# Mutating a minibinder against a halobacterial adenylyltransferase/cytidyltransferase

The target is an adenylyltransferase/cytidyltransferase family protein from Halobacteria.

Target sequence: MSREIVGHVHGRFQPFHGGHLAYLRWAADECDELFVGVTNADPSHVRDESADPERSEPRNNPFRYHERDRMISAAVADADLGVPVRVLPFPVNRPELWEHYAPADAVHFLRVLEDWHEVKADRLREHGREVRTVRAERTVSGTEIRRRMAAGDDSWREDVPAGVSAVLDDVDGPARVRDLW

Starting minibinder sequence: SAWEEFLFILNYFDEDDELEAILPKYDESSSEEAFQEFMKAMKEFLARNIGMVLSDETLREIFKILTSDS

Predicted structure:
């Protein structure tokens, strides 16, 4: 039996953190099944300045799709969001591909931190997608987490779920961020 | 297009503190001074972080998207 409301959220999750978990929880409370779309998952889905899809991402996007998938999955397993959750790529800059990664009838849940965030909602609506927004305050910064990793300041662990911290340790995430910084 | 360039930037730097400090808030104002500050900051940010260069024309179109009547 199909669920009444299928939800979709997306983000780059570099890394997945407590603010993202709160976002997922808000969306999960509004739907019966949640798709979590990881942006920039495949180099071919991302616009690049050359024809080389293997060009490494700079310090702003240090983690690969499979690593972010593991982080999100670990956080969701511990959080009990009350609905089934599926983690998939979401090629946000390739609307022609969206139907392969997000059900056509999914409701897209977007956080609006600033008025210009509505530009993202407008793009989805232009392509026939239903969007619901919520005004939110940013309480955790992925940029600040990465900065603390680069500085050897372990306090970033306070801002991520324990499962995310474990994945980051397994892949030597802090060292990778430091080397890119 | 300027629209697609802007969406790329927003998604590549999703929730980036530095980028968000450059973008206008609650802004219907489109003064030339505001544009020049935006353009300078955005050029520096993009060059430093991903080596991207956008033309003045593209940056003005982005600024219009950000400050146009809603």
């Amino acid at each position: 039996m199909s669920r009444e409301i299928v939800g979709h959220v997306h983000g780059r999750f570099q890394p997945f953190h407590g603010g993202h978990l709160a976002y997922l929880r808000w969306a999960a409370d509004e739907c019966d099944e949640l798709f979590v779309g990881v942006t920039n998952a495949d180099p071919s889905h991302v616009r690049d300045e050359s024809a080389d899809p293997e060009r490494s991402e700079p310090r702003n996007n240090p983690f690969r799709y499979h690593e972010r998938d593991r982080m999100i999955s670990a956080a969701v397993a511990d959080a009990d969001l009350g609905v089934p959750v599926r983690v998939l790529p979401f090629p946000v800059n390739r609307p022609e591909l969206w139907e392969h990664y997000a059900p056509a009838d999914a409701v897209h849940f977007l956080r609006v931190l600033e008025d210009w965030h509505e530009v993202k909602a407008d793009r989805l609506r232009e392509h026939g997608r239903e969007v619901r927004t919520v005004r939110a305050e940013r309480t955790v910064s992925g940029t600040e987490i990465r900065r603390r990793m680069a500085a050897g300041d372990d306090s970033w662990r306070e801002d991520v779920p324990a499962g995310v911290s474990a994945v980051l340790d397994d892949v030597d995430g802090p060292a990778r961020v430091r080397d890119l910084w | 297009s300027a629209w697609e360039e802007f969406l790329f930037i927003l998604n590549y730097f999703d929730e980036d503190d530095e980028l968000e400090a450059i973008l206008p808030k609650y802004d219907e104002s489109s003064s030339e001074e505001a544009f020049q500050e935006f353009m300078k900051a955005m050029k520096e940010f993009l060059a430093r972080n991903i080596g991207m260069v956008l033309s003045d024309e593209t940056l003005r179109e982005i600024f219009k998207i950000l400050t146009s009547d809603s």

Every structure and outcome described here is a computed prediction, not a laboratory measurement.

## Mutant 1: L10R+D16H

Judged against the running best, for now the starting design, L10R+D16H confers diminished predicted binding. In the binder, Leu10 of helix 1 rests against target Trp116, while loop residue Asp16 forms a salt bridge with target Arg12 and a hydrogen bond with target Thr143. The mutant cannot be placed reliably, so its contacts are unknown. Charging a hydrophobic position or removing the acid could each be responsible.

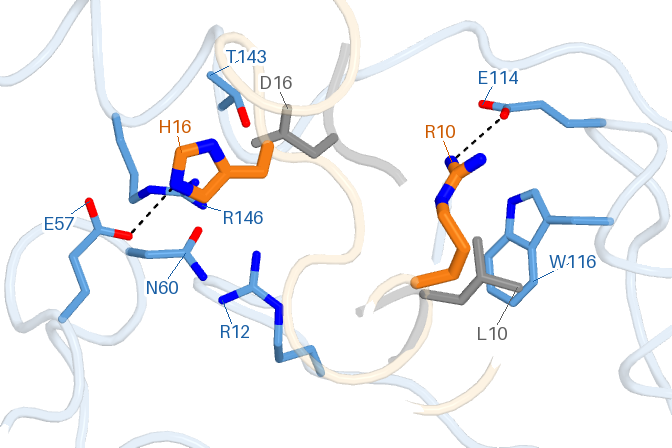
L10R+D16H near target Arg12, Trp116 and Thr143, with old side chains gray, new ones orange and target residues blue. Each close-up shows one of several predicted models, with close polar atoms joined by dashes; a bond that most other predictions lack is treated as absent in the text.

## Mutant 2: Y12A

Of the running best and the Y12A variant, the better predicted binder is the running best. Binder Tyr12, in helix 1, lies against target Asn61 and makes backbone hydrogen bonds to target Arg12 and Asn61. Alanine keeps only the bond to Arg12, suggesting that the ring helps seat this end of the helix.

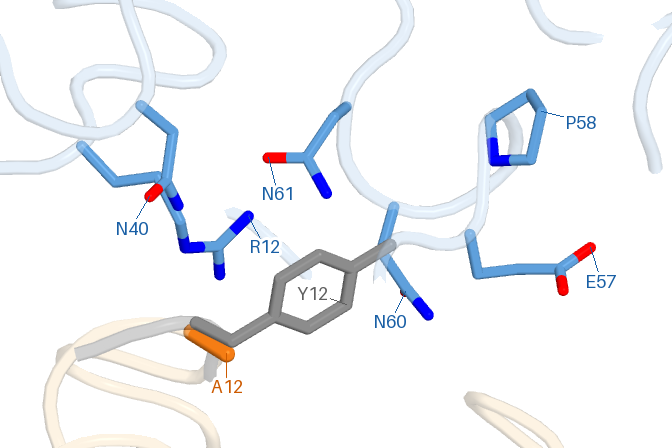
Y12A beside target Arg12, Asn40 and Asn61.

## Mutant 3: D14R

Relative to the running best, D14R is predicted to be highly detrimental to binding. The binder's loop residue Asp14 nestles against target Arg12, hydrogen-bonds with it and forms a salt bridge with target Lys120. No dependable complex emerges with arginine, but a long, positive side chain is plausibly a poor match for these basic neighbors.

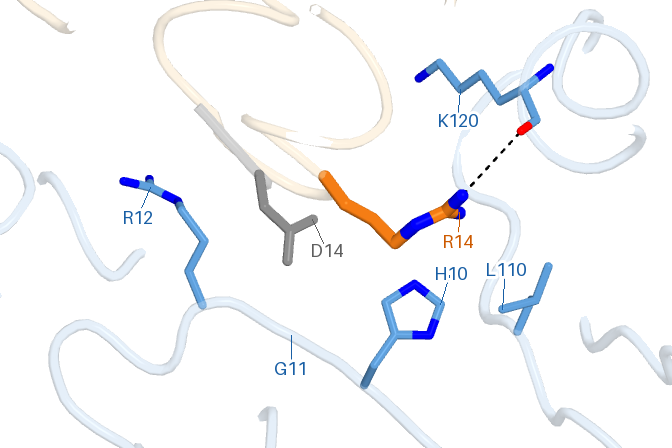
D14R with target His10, Arg12 and Lys120.

## Mutant 4: D69F

The prediction for D69F is improved binding, making it the running best. Asp69, in binder helix 4, has no consistent partner, whereas phenylalanine covers target Asp115, Trp116 and Val119. The gain probably comes from burying hydrophobic surface that the acid leaves unused. Elsewhere, binder Phe8 gains a backbone hydrogen bond to target Asn93, and binder Tyr12 a hydrogen bond to target Ser56.

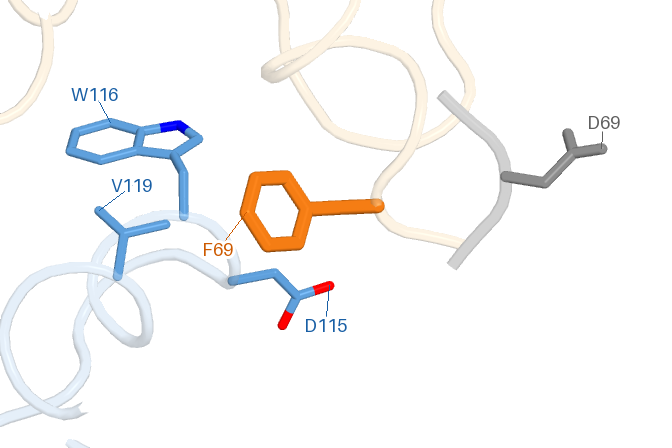
D69F near target Asp115, Trp116 and Val119, with the old binder overlaid on the new pose.

## Mutant 5: Y12E+M52F

With Y12E+M52F present, the binder's hold on the target is expected to loosen sharply. Binder Tyr12 now touches target Asn40 and Val46 and hydrogen-bonds to target Asn40 and Ser56. Glutamate instead engages target His10, Arg12 and Thr39 and pairs with target Lys120. In a binder loop, replacing Met52 with phenylalanine trades target Ser50 and Ala51 for Pro43 and Val46.

The whole binder shifts, and its Trp3 and Phe6 lose target Val119. The new polar contacts apparently fail to repay the lost packing, though neither substitution can be blamed alone.

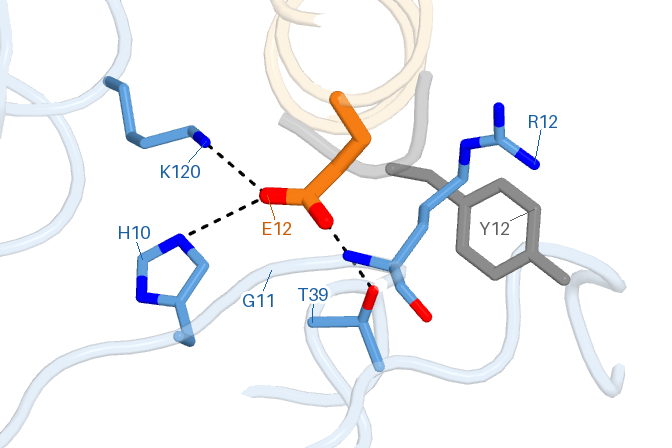
Y12E among target His10, Arg12, Thr39 and Lys120, with the old binder overlaid on the new pose.

## Mutant 6: L7Y

Judged against the running best, L7Y confers essentially no change in predicted binding and is not kept. At this position in binder helix 1, both leucine and tyrosine lean on target Val119 and Arg123, so the larger ring seems to add little. Binder Leu10 picks up target Val119, while binder Asp17 loses a backbone hydrogen bond to target Thr143.

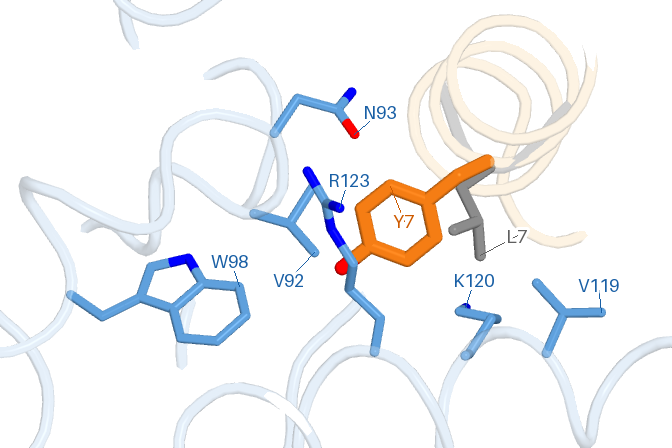
L7Y alongside target Val119, Lys120 and Arg123.

## Mutant 7: W3K+D27S

Between the running best and W3K+D27S, the better modelled binder is the variant, so both substitutions carry forward. In binder helix 1, Trp3 packs against target Val119, while lysine instead forms a salt bridge with target Glu126. The binder's loop residue Asp27 has no stable contact, but serine reaches target Trp116.

Among other adjustments, binder Phe6 meets target Trp116, and binder Asp14 loses its salt bridge to target Lys120. The new charge pair, the added cover for Trp116 or both may explain the gain.

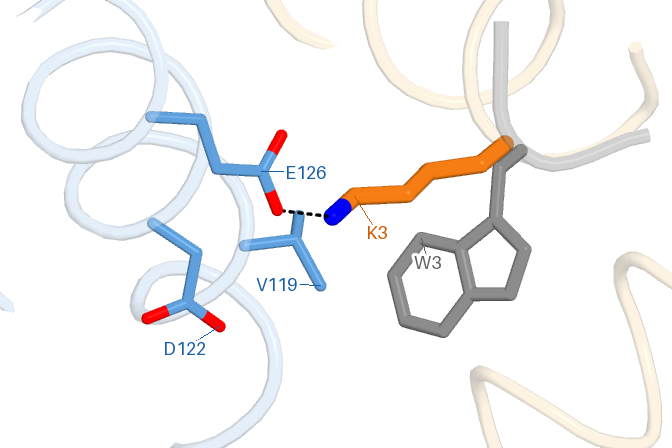
W3K with target Val119, Asp122 and Glu126.

## Mutant 8: L23F

Relative to the running best, L23F is predicted to be roughly neutral for binding, and leucine stays. Either side chain reaches target Trp116 from binder helix 2. With phenylalanine, binder Glu20 gains contact with that tryptophan while binder Pro24 and Ser27 lose it, so the packing appears merely to be redistributed.

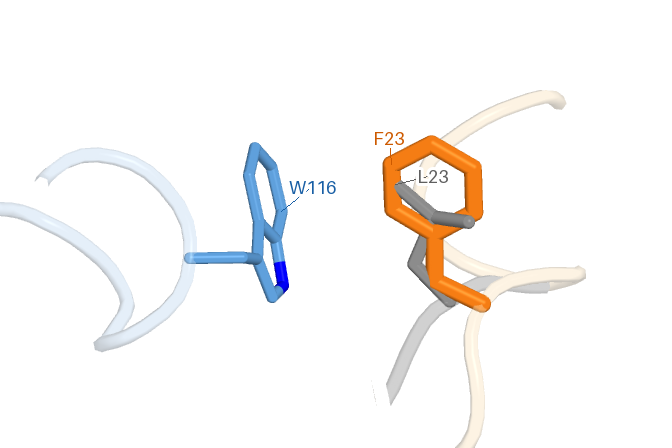
L23F next to target Trp116.

## Mutant 9: I50L

The computed result for I50L is essentially unaltered binding, so isoleucine remains. In this binder loop, both isomers touch target Ala51 and Ser56 and pair backbone to backbone with target Asp52. Similar size and hydrophobicity probably make them interchangeable. Binder Glu15 loses a hydrogen bond to the backbone of target Gly142, at no evident cost.

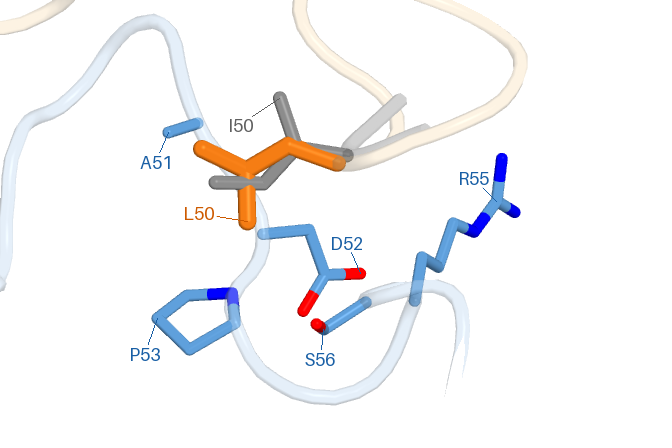
I50L near target Ala51, Asp52 and Ser56.

## Mutant 10: L7A

Provided L7A is present, the binder's hold is expected to tighten, and this mutant becomes the running best. Binder Leu7 contacts target Val119, Lys120 and Arg123, of which alanine keeps only Arg123. However, binder Lys3 gains a salt bridge with target Asp122, and binder Leu10 meets target Lys120, even as some loop contacts fade. Since tyrosine brings no benefit here, a reasonable inference is that a small side chain lets helix 1 settle more favorably.

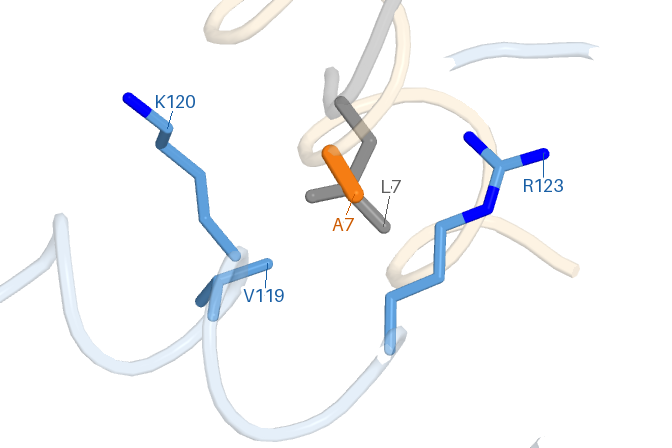
L7A beside target Val119, Lys120 and Arg123.

## Mutant 11: F69R

Compared with the running best, F69R confers weaker modelled binding. Binder Phe69 sits against target Asp115 and Trp116, but arginine finds no lasting partner, despite the nearby acid. Binder Asp17 also loses its salt bridge with target Arg138, and binder Ser27 leaves target Trp116. With both aspartate and arginine trailing phenylalanine, this site seems to prefer a hydrophobic ring to either charge.

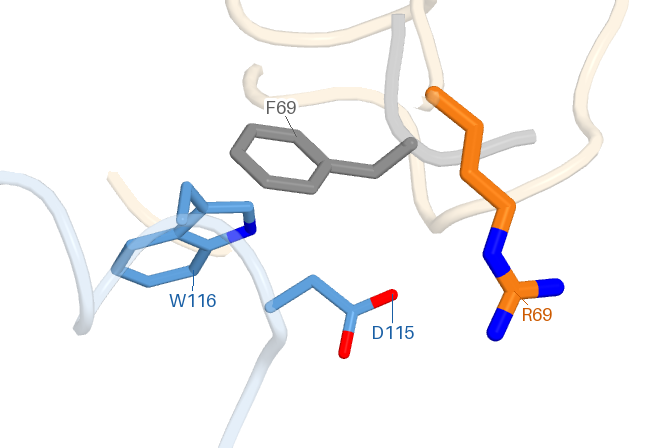
F69R with target Asp115 and Trp116.

## Mutant 12: V53I

Of the running best and the V53I variant, neither is clearly the better predicted binder, and valine is retained. Both side chains in this binder loop only graze target Ser50, so the extra carbon presumably has nothing to bury itself against.

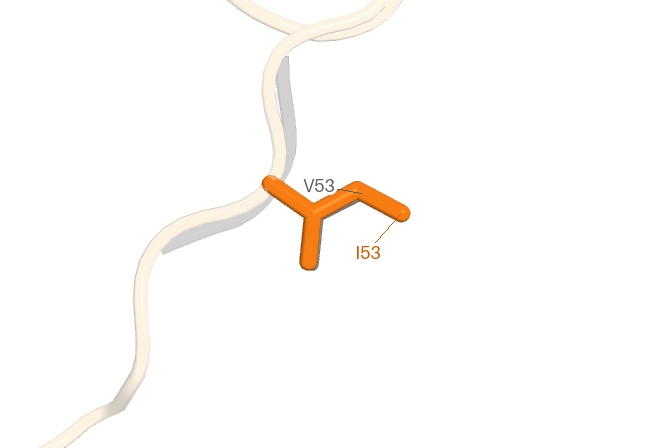
V53I, with no target residue near enough to draw.

## Mutant 13: N11V

N11V is expected to be severely detrimental to binding relative to the running best. Asn11, in binder helix 1, fits against target Val92 and Lys120 and hydrogen-bonds to target Asn93. Valine preserves the packing and adds target Thr39, but its side chain cannot hydrogen-bond. Binder Phe8 also loses its backbone bond to Asn93. Added nonpolar contact seems a poor replacement for this polar network.

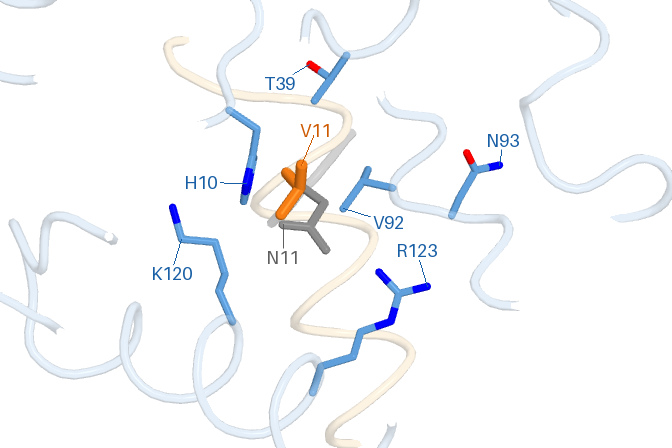
N11V among target Thr39, Val92, Asn93 and Lys120.

## Mutant 14: L10F

The prediction for L10F is greatly impaired binding. Binder Leu10 tucks against target Trp116 and Lys120, and phenylalanine keeps both while adding target His117. Elsewhere, though, binder Ala7 leaves target Arg123, binder Glu15 loses its backbone hydrogen bond to target Arg12, and binder Asp17 loses its salt bridge with target Arg138. The ring may be too bulky, wedging other parts of the interface apart.

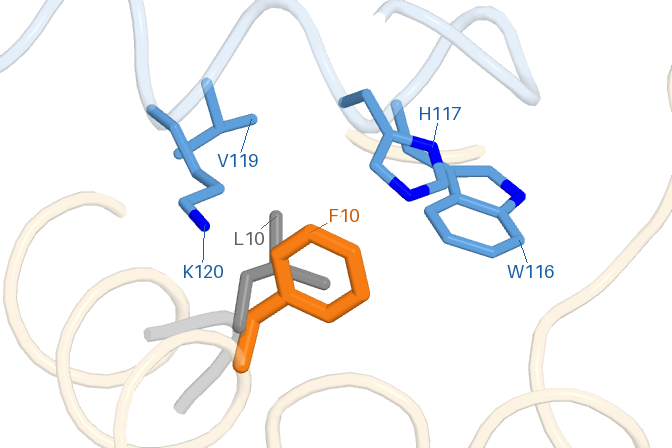
L10F near target Trp116, His117 and Lys120.

## Mutant 15: P24K+R48P

With P24K+R48P in place, the binder's modelled hold tightens, and both substitutions are kept. In binder helix 2, Lys24 touches target Trp116, as proline does. In binder helix 3, Arg48 only brushes target Arg55, and proline is similarly peripheral, skimming target Arg55 and Glu57. Binder Glu20 trades a salt bridge with target Arg138 for a hydrogen bond to Trp116, and binder Glu4 gains a backbone hydrogen bond to target Arg123.

The substituted residues' own contacts do not explain the gain. Relieving helix 2 of a proline or removing a positive charge near Arg55 might help, but neither is tested alone.

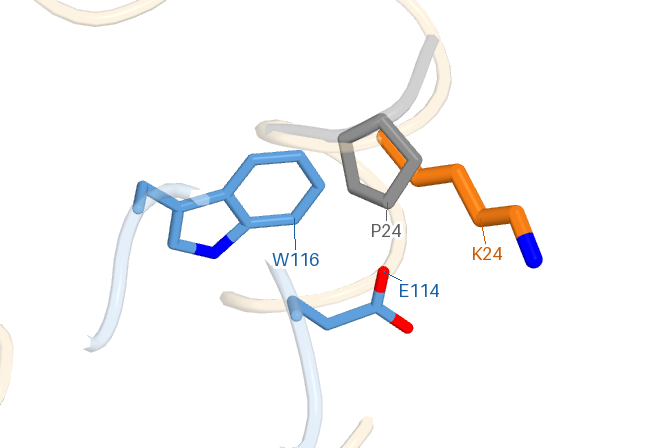
P24K beside target Glu114 and Trp116.

## The overall best design

The best design carries W3K+L7A+P24K+D27S+R48P+D69F and is predicted to bind far better than the start, with a confidently modelled interface.

Final sequence: SAKEEFAFILNYFDEDDELEAILKKYSESSSEEAFQEFMKAMKEFLAPNIGMVLSDETLREIFKILTSFS

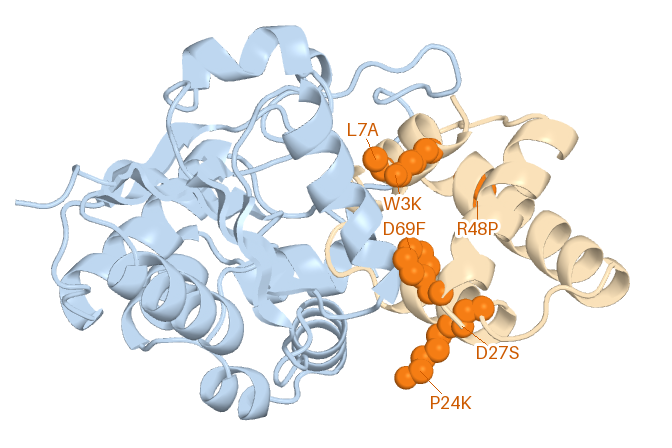
The final complex, with the target pale blue, the binder pale orange and side chains that differ from the start as orange spheres.

## What this target wants from a binder

The predictions favor well-fitted hydrophobic cover for target Trp116 and its neighbors. That means phenylalanine rather than a charge at binder position 69, leucine rather than a bulkier ring at position 10, and a small alanine at position 7.

They also favor specific polar partners: binder Asn11 hydrogen-bonding to target Asn93, and an acid at binder position 14 beside target Arg12 and Lys120. Binder Tyr12 is best left with its ring against target Asn40 and Val46. In the final model, binder Lys3 pairs with target Asp122 and Glu126, and binder Glu15 and Asp17 with target Arg111 and Arg138 respectively, although no mutant isolates these salt bridges.

Hydrophobic swaps at binder positions 23, 50 and 53 make little predicted difference. The changes most worth avoiding are reversing the charge at position 14, removing the hydrogen-bonding amide at position 11 and crowding position 10.